Nanobody design against the rRNA maturation RNase YbeY

The target was YbeY from Candidatus Curtissbacteria: MVRVLITTESQYPIDQKVVKKAIFDTLKRCKIKGDYEISVLVAGKKKMLDLSRKYLKDNSLHEVLAFSQEESGGSFGKPRDNVLRLGDVVLCWPEVLKCASCDGVETDDEVYLLTTHAVLHLLGEHHD

Starting nanobody, numbered sequentially along the chain: EVQLVESGGGLVRAGGSLRLSCAASLRGINARYVEMGWFRQDPGKEREFVAAINTRFGDTSYPDSVKGRFTISKDNARNAVYLQMNNLKPEDTAVYYCAVSLDPFSFGGDYDYWGQGTQVTVSS

Backbone model:
Amino acid sequence: MVRVLITTESQYPIDQKVVKKAIFDTLKRCKIKGDYEISVLVAGKKKMLDLSRKYLKDNSLHEVLAFSQEESGGSFGKPRDNVLRLGDVVLCWPEVLKCASCDGVETDDEVYLLTTHAVLHLLGEHHD
Amino acid sequence: EVQLVESGGGLVRAGGSLRLSCAASLRGINARYVEMGWFRQDPGKEREFVAAINTRFGDTSYPDSVKGRFTISKDNARNAVYLQMNNLKPEDTAVYYCAVSLDPFSFGGDYDYWGQGTQVTVSS
């Protein structure tokens, strides 16, 4: 079972069901077993830039960031029992909208793709 | 229309290396949102997944049988995908196919378009 904690700045209208589906589908495809917790923050440009500077030491604006438990020092401060922390995903809502428009896809499709990519990074499926 | 042309196959001794290339024309689909991959097949057997890369993020995937020996890469400028095969073994002998999936995270699952294949033969 996976517990998904979604927090949204500024009432960004992300479809949280799409985020959860992307996470569940990715864990299923990777055959991940056990109980996990993952946090998702839907943020604006300012927060995303602050995170890029703090954790990546880079001034670039990213559409998605992923931080493992070791990198983030904990997910939004909630204690857990018998649940492993997978990490944190941060989606920059303005950049999600921009990228979906430029790529000619629906916003929900872009959210799904970005969330899937971020979860794969947390799982280490891209370590080549 | 999607067109995939493999090249670079041939005969090589065990322990050797080959580099396969796949020239792709991806007209009629969203080329930024696909997975490209390599599969191989011996006569009378099912196709085996070998390597995949998605075009959007460059995420790669390999089965354990080739991990550490094979590397998939892409060249956006040439619309090409490559398979570098090192430390080749006789069991790597097969026809190798380039393929495209419309699911960018297929992980070697269902693929929609296929090339004609190139023979790789590894001798003892």

All structures and binding effects described here were computed, and none was measured.

Mutant 1. Changing Phe107 to Met in the binder's CDR3 was predicted to improve recognition of the target. The phenylalanine had packed against target Arg29 and Leu120, whereas methionine kept only Arg29. A flexible side chain may have fitted more easily there, but the contacts did not explain the gain. Met107 was carried forward.

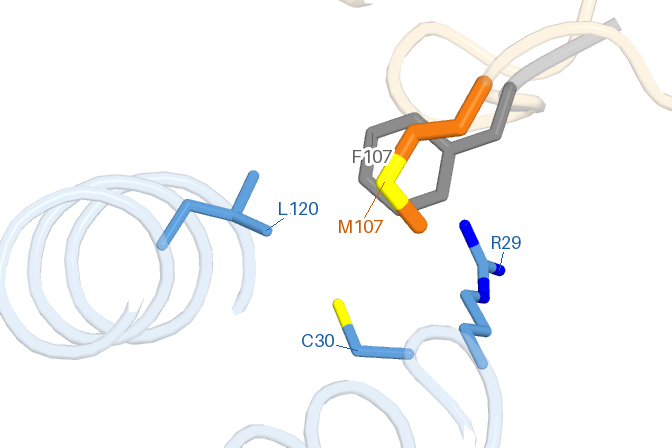
Phe107 to Met beside target Arg29, Cys30 and Leu120, with the old side chain gray, the new one orange and target residues blue. Here and below, any dashes link polar atoms that lie close in one sampled model; the text goes by what most predictions agree on, which may be fewer bonds.

Mutant 2. The binder variant combining Arg56 to Ile and Phe57 to Val in CDR2 with Met107 to Trp was predicted to be strongly affinity-lowering, and no reliable complex emerged. Arg56 had formed salt bridges with target Glu63, Asp103 and Glu110, which isoleucine could not replace. Phe57 had covered target Leu113, Leu114 and His117. Lost charge, lost packing or extra bulk at 107 could each have contributed.

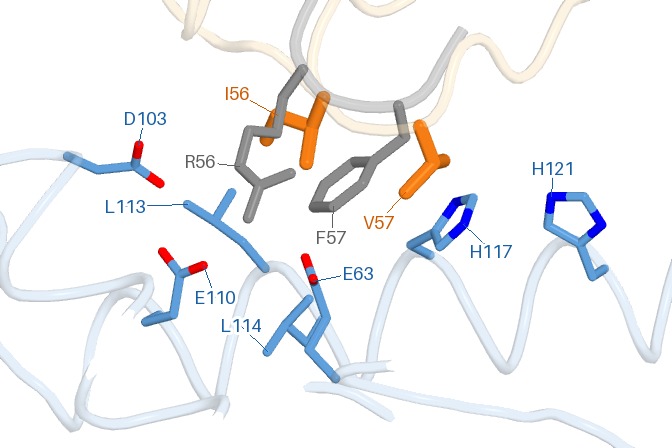
Arg56 to Ile and Phe57 to Val, overlaid on the earlier pose near target Glu63, Asp103, Glu110, Leu113 and His117.

Mutant 3. According to the prediction, Phe105 to Tyr in CDR3 made the binder much better at holding the target. Both residues made a backbone hydrogen bond to target Arg29 and lay against the helical residues Leu113, Thr116, His117 and Leu120. The differences appeared nearby, where binder Asp59 and Met107 gained packing on target Leu120, and binder Pro104 on target Leu113. The hydroxyl made no evident new hydrogen bond, so it may have helped by seating the loops more snugly. This became the best design so far.

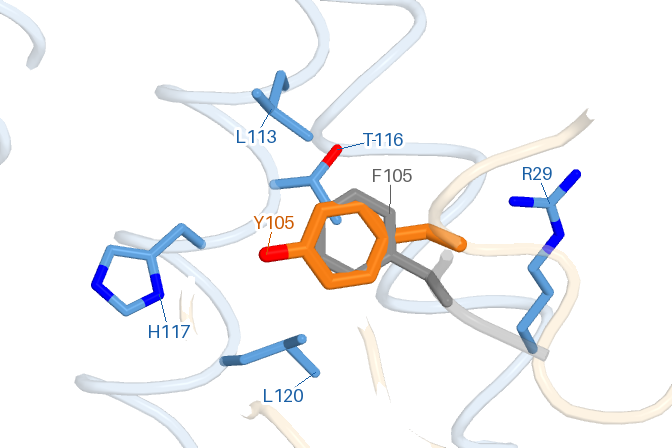
Phe105 to Tyr among target Arg29, Leu113, Thr116, His117 and Leu120.

Mutant 4. With Ala31 to Ser in CDR1, the binder was expected to bind about as strongly as the best design so far. Neither residue touched the target consistently, so the added hydroxyl apparently had no partner there. Ala31 was kept.

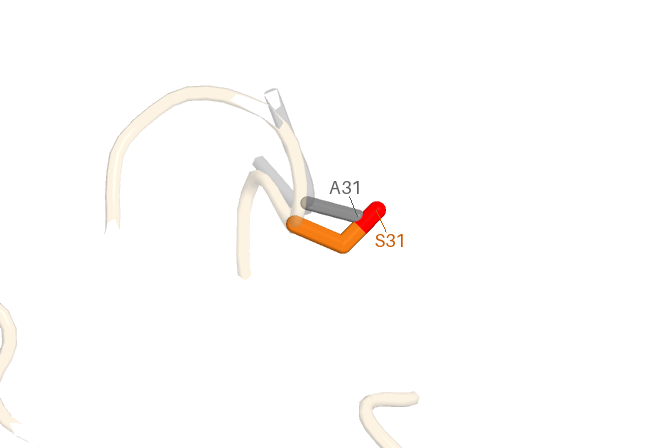
Ala31 to Ser, with no target residue near enough to be drawn.

Mutant 5. When Asp59 to Arg, Pro104 to Glu and Tyr105 to His were applied to the binder, predicted binding went down sharply and the model found no dependable placement. Asp59 had hydrogen-bonded to target His117, while Pro104 and Tyr105 had packed on target Leu113. Reversing a charge and putting more polar groups against a largely nonpolar helix face were both plausible causes, which this mutant could not separate.

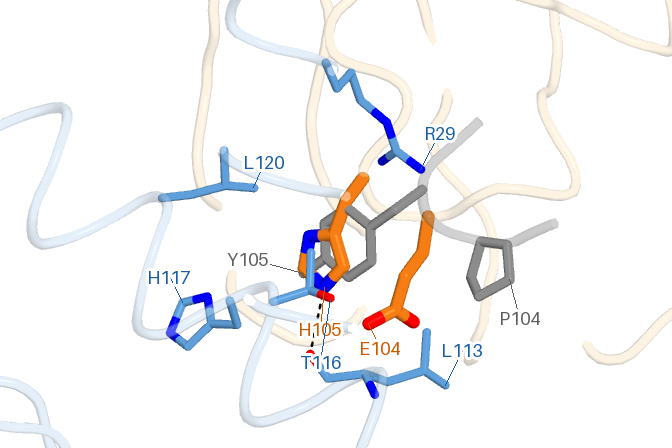
Tyr105 to His and Pro104 to Glu near target Arg29, Leu113, Thr116, His117 and Leu120.

Mutant 6. Changing Asp59 to Tyr in the binder's CDR2 was predicted to make recognition deteriorate severely, leaving the binding position uncertain. Aspartate had hydrogen-bonded to target His117 and rested against Leu120. A large neutral ring probably could not reproduce the short carboxylate's pairing with histidine. Asp59 stayed.

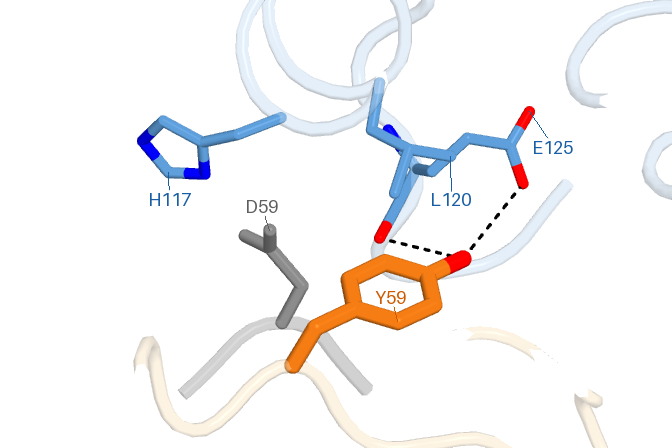
Asp59 to Tyr beside target His117, Leu120 and Glu125.

Mutant 7. The binder variant with Asn30 to Arg and Tyr33 to His in CDR1, plus Ser106 to Val in CDR3, was predicted to be affinity-lowering. Arg30 kept asparagine's hydrogen bond to the backbone of target Asp103, added one to Gly104 and packed on the Gly104–Val105 loop. His33 retained tyrosine's packing on target Val105 and Leu113, reached Asp103 and hydrogen-bonded to Glu110. Binder residue 106 only grazed target Arg29 in either form. The richer contacts did not account for the decline, and all three substitutions were dropped.

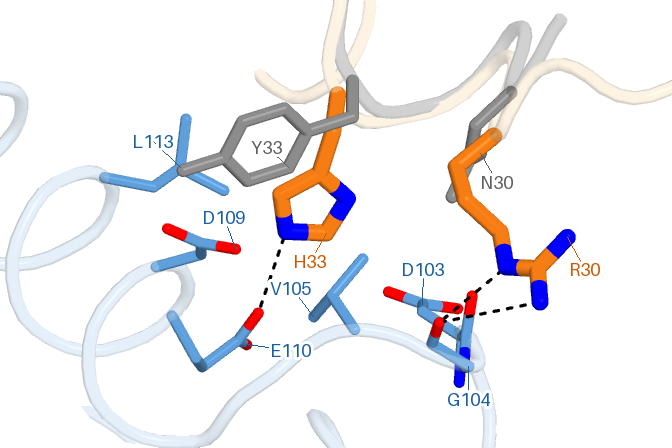
Tyr33 to His and Asn30 to Arg near target Asp103, Gly104, Val105, Glu110 and Leu113.

Mutant 8. According to the prediction, Tyr33 to Asn, Pro104 to Ile and Met107 to Phe together made the binder far worse at holding the target. Asn33 traded packing on target Val105 and Leu113 for a hydrogen bond to Asp103. Ile104 still met target Leu113, but Phe107 lacked methionine's contact with Leu120. Elsewhere, binder Asn30 lost its bond to the target's Asp103 backbone, and the binder's own Asp103 and Tyr105 lost their salt bridge and backbone bond, respectively, to target Arg29. This suggested that both loops had shifted, though no single substitution could be blamed.

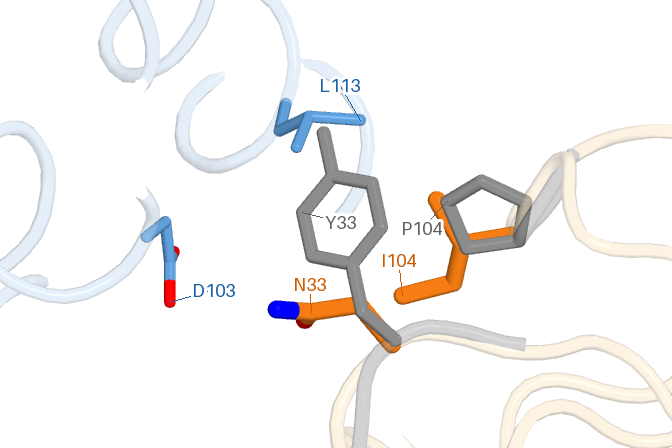
Tyr33 to Asn and Pro104 to Ile near target Asp103 and Leu113, with the earlier binder overlaid on the new pose.

Mutant 9. With Tyr105 to Asn, the binder was expected to bind far less strongly. The backbone bond to target Arg29 and packing on Thr116 survived, but contact with Leu113, His117 and Leu120 disappeared. A short amide seemed unable to cover the surface that the ring had buried, so Tyr105 remained.

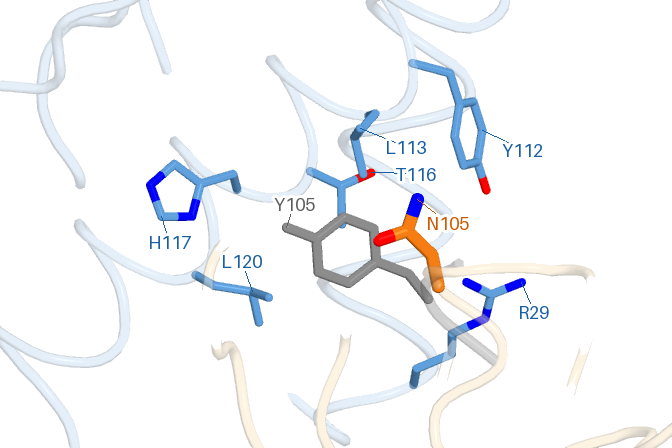
Tyr105 to Asn among target Arg29, Leu113, Thr116, His117 and Leu120.

Mutant 10. When Tyr33 to Trp was applied to the binder, predicted binding stayed flat. The larger ring extended tyrosine's packing on target Val105 and Leu113 to Asp103, Asp109 and Glu110. Covering these acidic residues may have cost as much in lost hydration as it gained in packing. It was not adopted.

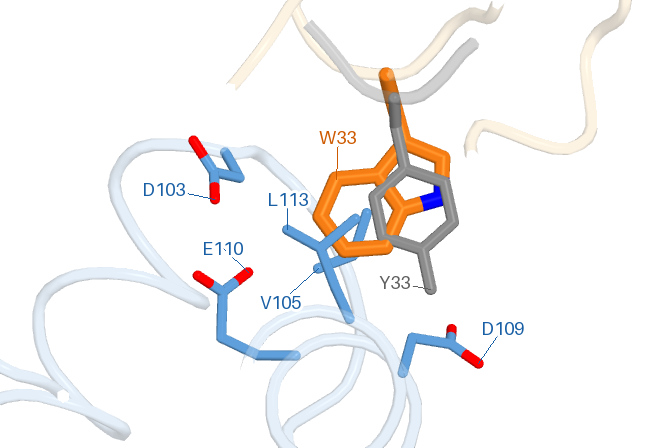
Tyr33 to Trp beside target Asp103, Val105, Asp109, Glu110 and Leu113.

Mutant 11. Changing binder Tyr33 to His alone was predicted to leave recognition essentially unaltered. Histidine kept target Val105 but no longer reached Leu113. The position thus appeared to tolerate rings of different sizes, and the decline in mutant 7 more likely involved the accompanying substitutions. Tyr33 was retained.

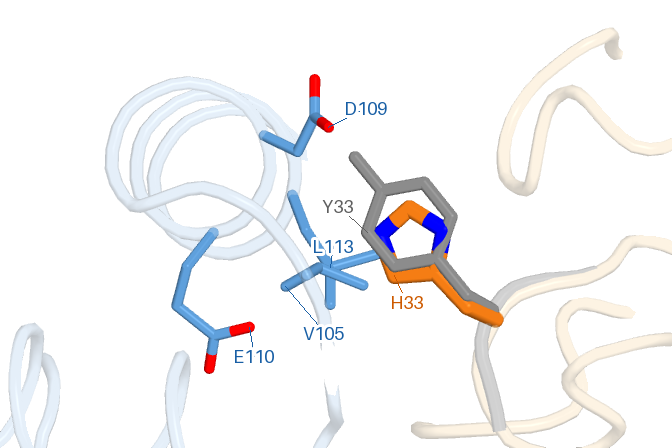
Tyr33 to His beside target Val105, Asp109, Glu110 and Leu113.

Mutant 12. The variant with Arg56 to Ala, Phe57 to Arg and Asp59 to Leu, all in the binder's CDR2, was predicted to be strongly affinity-lowering and yielded no trustworthy complex. It removed the side chains that had paired with the target's acidic cluster and His117. It also put a charge where phenylalanine had covered target Leu113 and Leu114, so moving arginine along by a residue apparently offered no rescue.

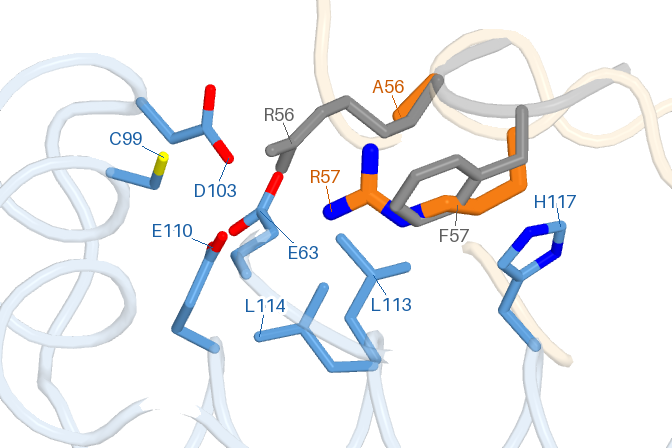
Phe57 to Arg and Arg56 to Ala, overlaid on the earlier pose near target Glu63, Asp103, Glu110, Leu113 and Leu114.

Mutant 13. According to the prediction, Asn54 to Asp in CDR2 made the binder worse at holding the target. Asparagine had only brushed target Leu113, and aspartate made no lasting contact. So small a difference explained little, although a negative charge may have been unwelcome near the target's acidic residues. Asn54 stayed.

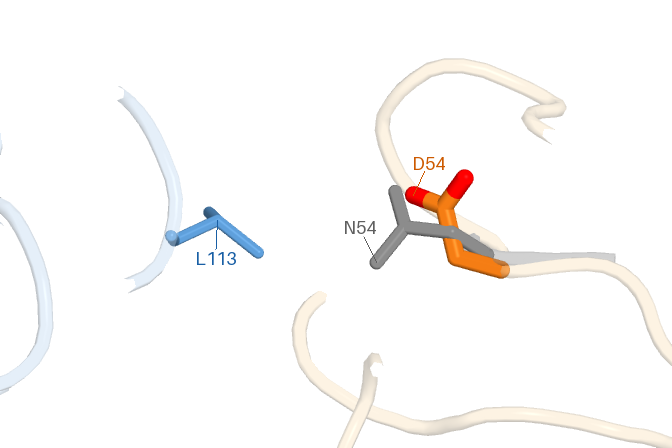
Asn54 to Asp near target Leu113.

Mutant 14. With Asp59 to Arg alone, the binder was expected to bind much less strongly, and it could not be placed with confidence. This substitution from mutant 5 was therefore sufficient for a large predicted loss. As with tyrosine, a bulkier side chain without the carboxylate probably did not suit the space by target His117 and Leu120.

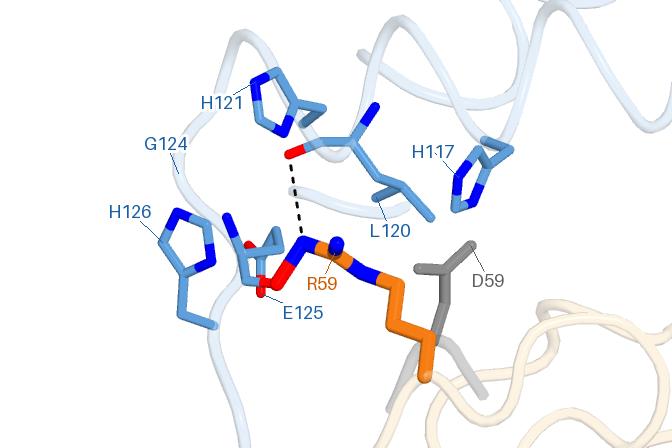
Asp59 to Arg near target His117, Leu120, His121 and Glu125.

Mutant 15. When Arg56 to Trp, Phe57 to Asp and Asp103 to Tyr were applied to the binder, predicted binding fell steeply, with no credible arrangement of the complex. The original residues had supplied salt bridges to the target's acidic cluster, packing on its leucines and a salt bridge to its Arg29, respectively. Each replacement discarded that matching chemistry, but their separate effects remained unknown.

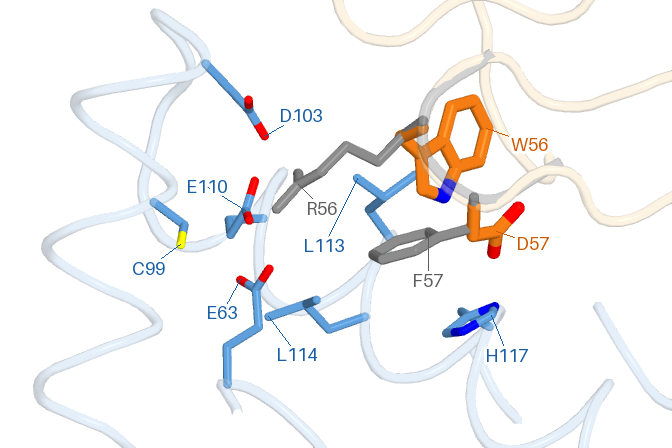
Arg56 to Trp and Phe57 to Asp, overlaid on the earlier pose near target Glu63, Asp103, Glu110, Leu113 and Leu114.

Mutant 16. Changing the binder's Tyr33 to Phe, with Leu102 to Arg and Asp110 to Asn in CDR3, was predicted to improve recognition. Phe33 kept target Val105 and Leu113 and added packing on Asp103, Asp109 and Glu110, while binder residues 102 and 110 made no consistent contact before or after. Trp33 had reached the same residues without benefit, so packing alone was not a clear explanation. A more positive binder may have suited the acidic patch, but no substitution could take the credit. All three were carried into the best design so far.

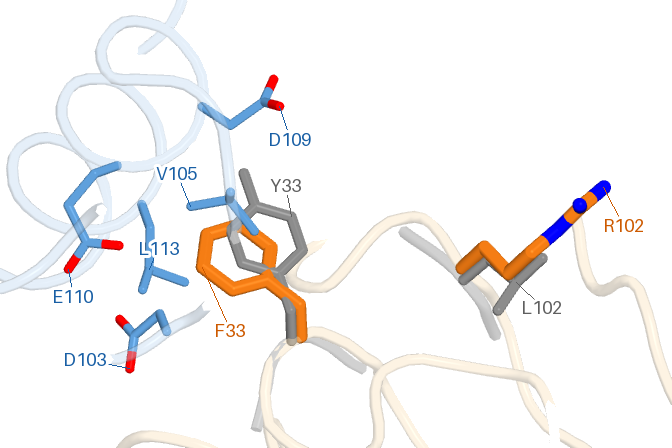
Tyr33 to Phe and Leu102 to Arg, shown with target Asp103, Val105, Asp109, Glu110 and Leu113.

Mutant 17. The binder variant Phe57 to Val was predicted to be affinity-lowering. Valine still touched target His117 but no longer reached Leu113 or Leu114. Binder Asp59 gained packing on target His117 while binder Tyr105 lost it. Nonpolar character without the ring's reach seemed insufficient, and Phe57 was kept.

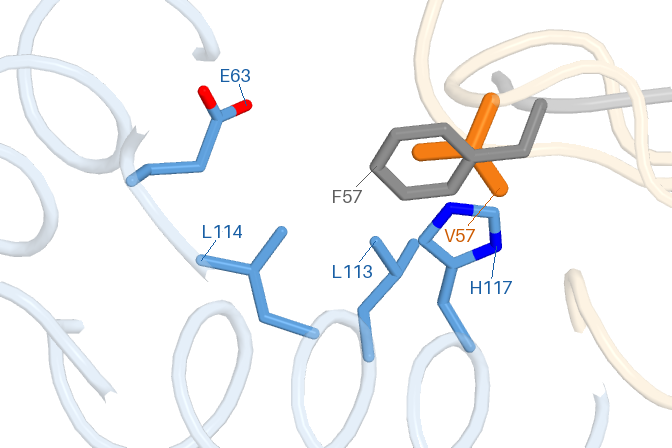
Phe57 to Val beside target Glu63, Leu113, Leu114 and His117.

Mutant 18. According to the prediction, Tyr105 to Gly made the binder far worse at holding the target. The backbone bond to target Arg29 persisted, but all of the ring's packing vanished. New contacts from binder Asp59 to target His117 and binder Met107 to target Thr26 did not compensate. As with asparagine, the result pointed to the ring as the important feature.

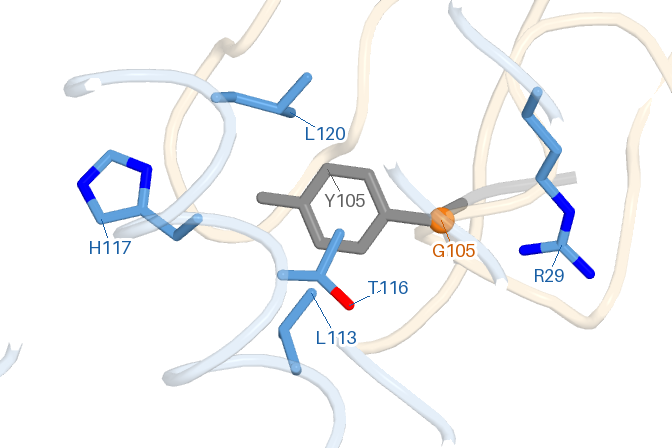
Tyr105 to Gly among target Arg29, Leu113, Thr116, His117 and Leu120.

The best design overall was mutant 16, which carried Tyr33 to Phe, Leu102 to Arg, Phe105 to Tyr, Phe107 to Met and Asp110 to Asn. It had a confidently modelled interface and was predicted to bind far better than the starting nanobody.

Final sequence: EVQLVESGGGLVRAGGSLRLSCAASLRGINARFVEMGWFRQDPGKEREFVAAINTRFGDTSYPDSVKGRFTISKDNARNAVYLQMNNLKPEDTAVYYCAVSRDPYSMGGNYDYWGQGTQVTVSS

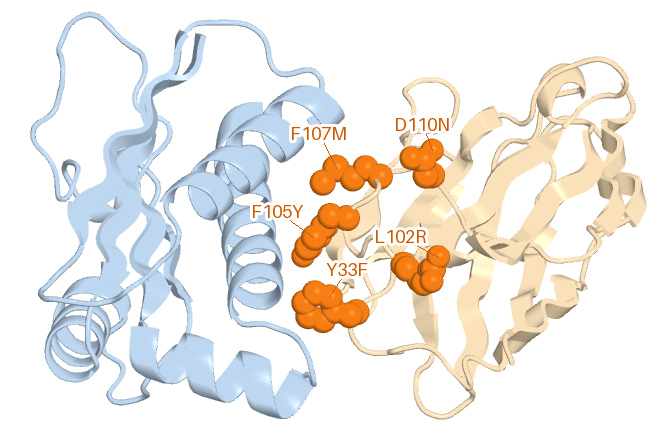
The final complex, with the target pale blue, the binder pale orange and side chains that differ from the start as orange spheres.

The predictions favored aromatic cover over the target helix running from Leu113 to Leu120, supplied by tyrosine at binder position 105 and phenylalanine at 57. They also favored aspartate at binder position 59, paired with target His117, and methionine at 107, beside target Arg29. Binder position 33 accepted various rings against target Val105.

Around this core, the favored designs kept binder Arg56 against target Glu63, Asp103 and Glu110, binder Asp103 against target Arg29, and binder Pro104 against target Leu113. Binder Asn30 and Arg32 engaged target Asp103. None of these was changed alone, so their individual importance was less certain. The predictions argued against small side chains at binder positions 57 and 105, bulky replacements at 59 and aspartate at 54, and they did not reliably reward additional contacts.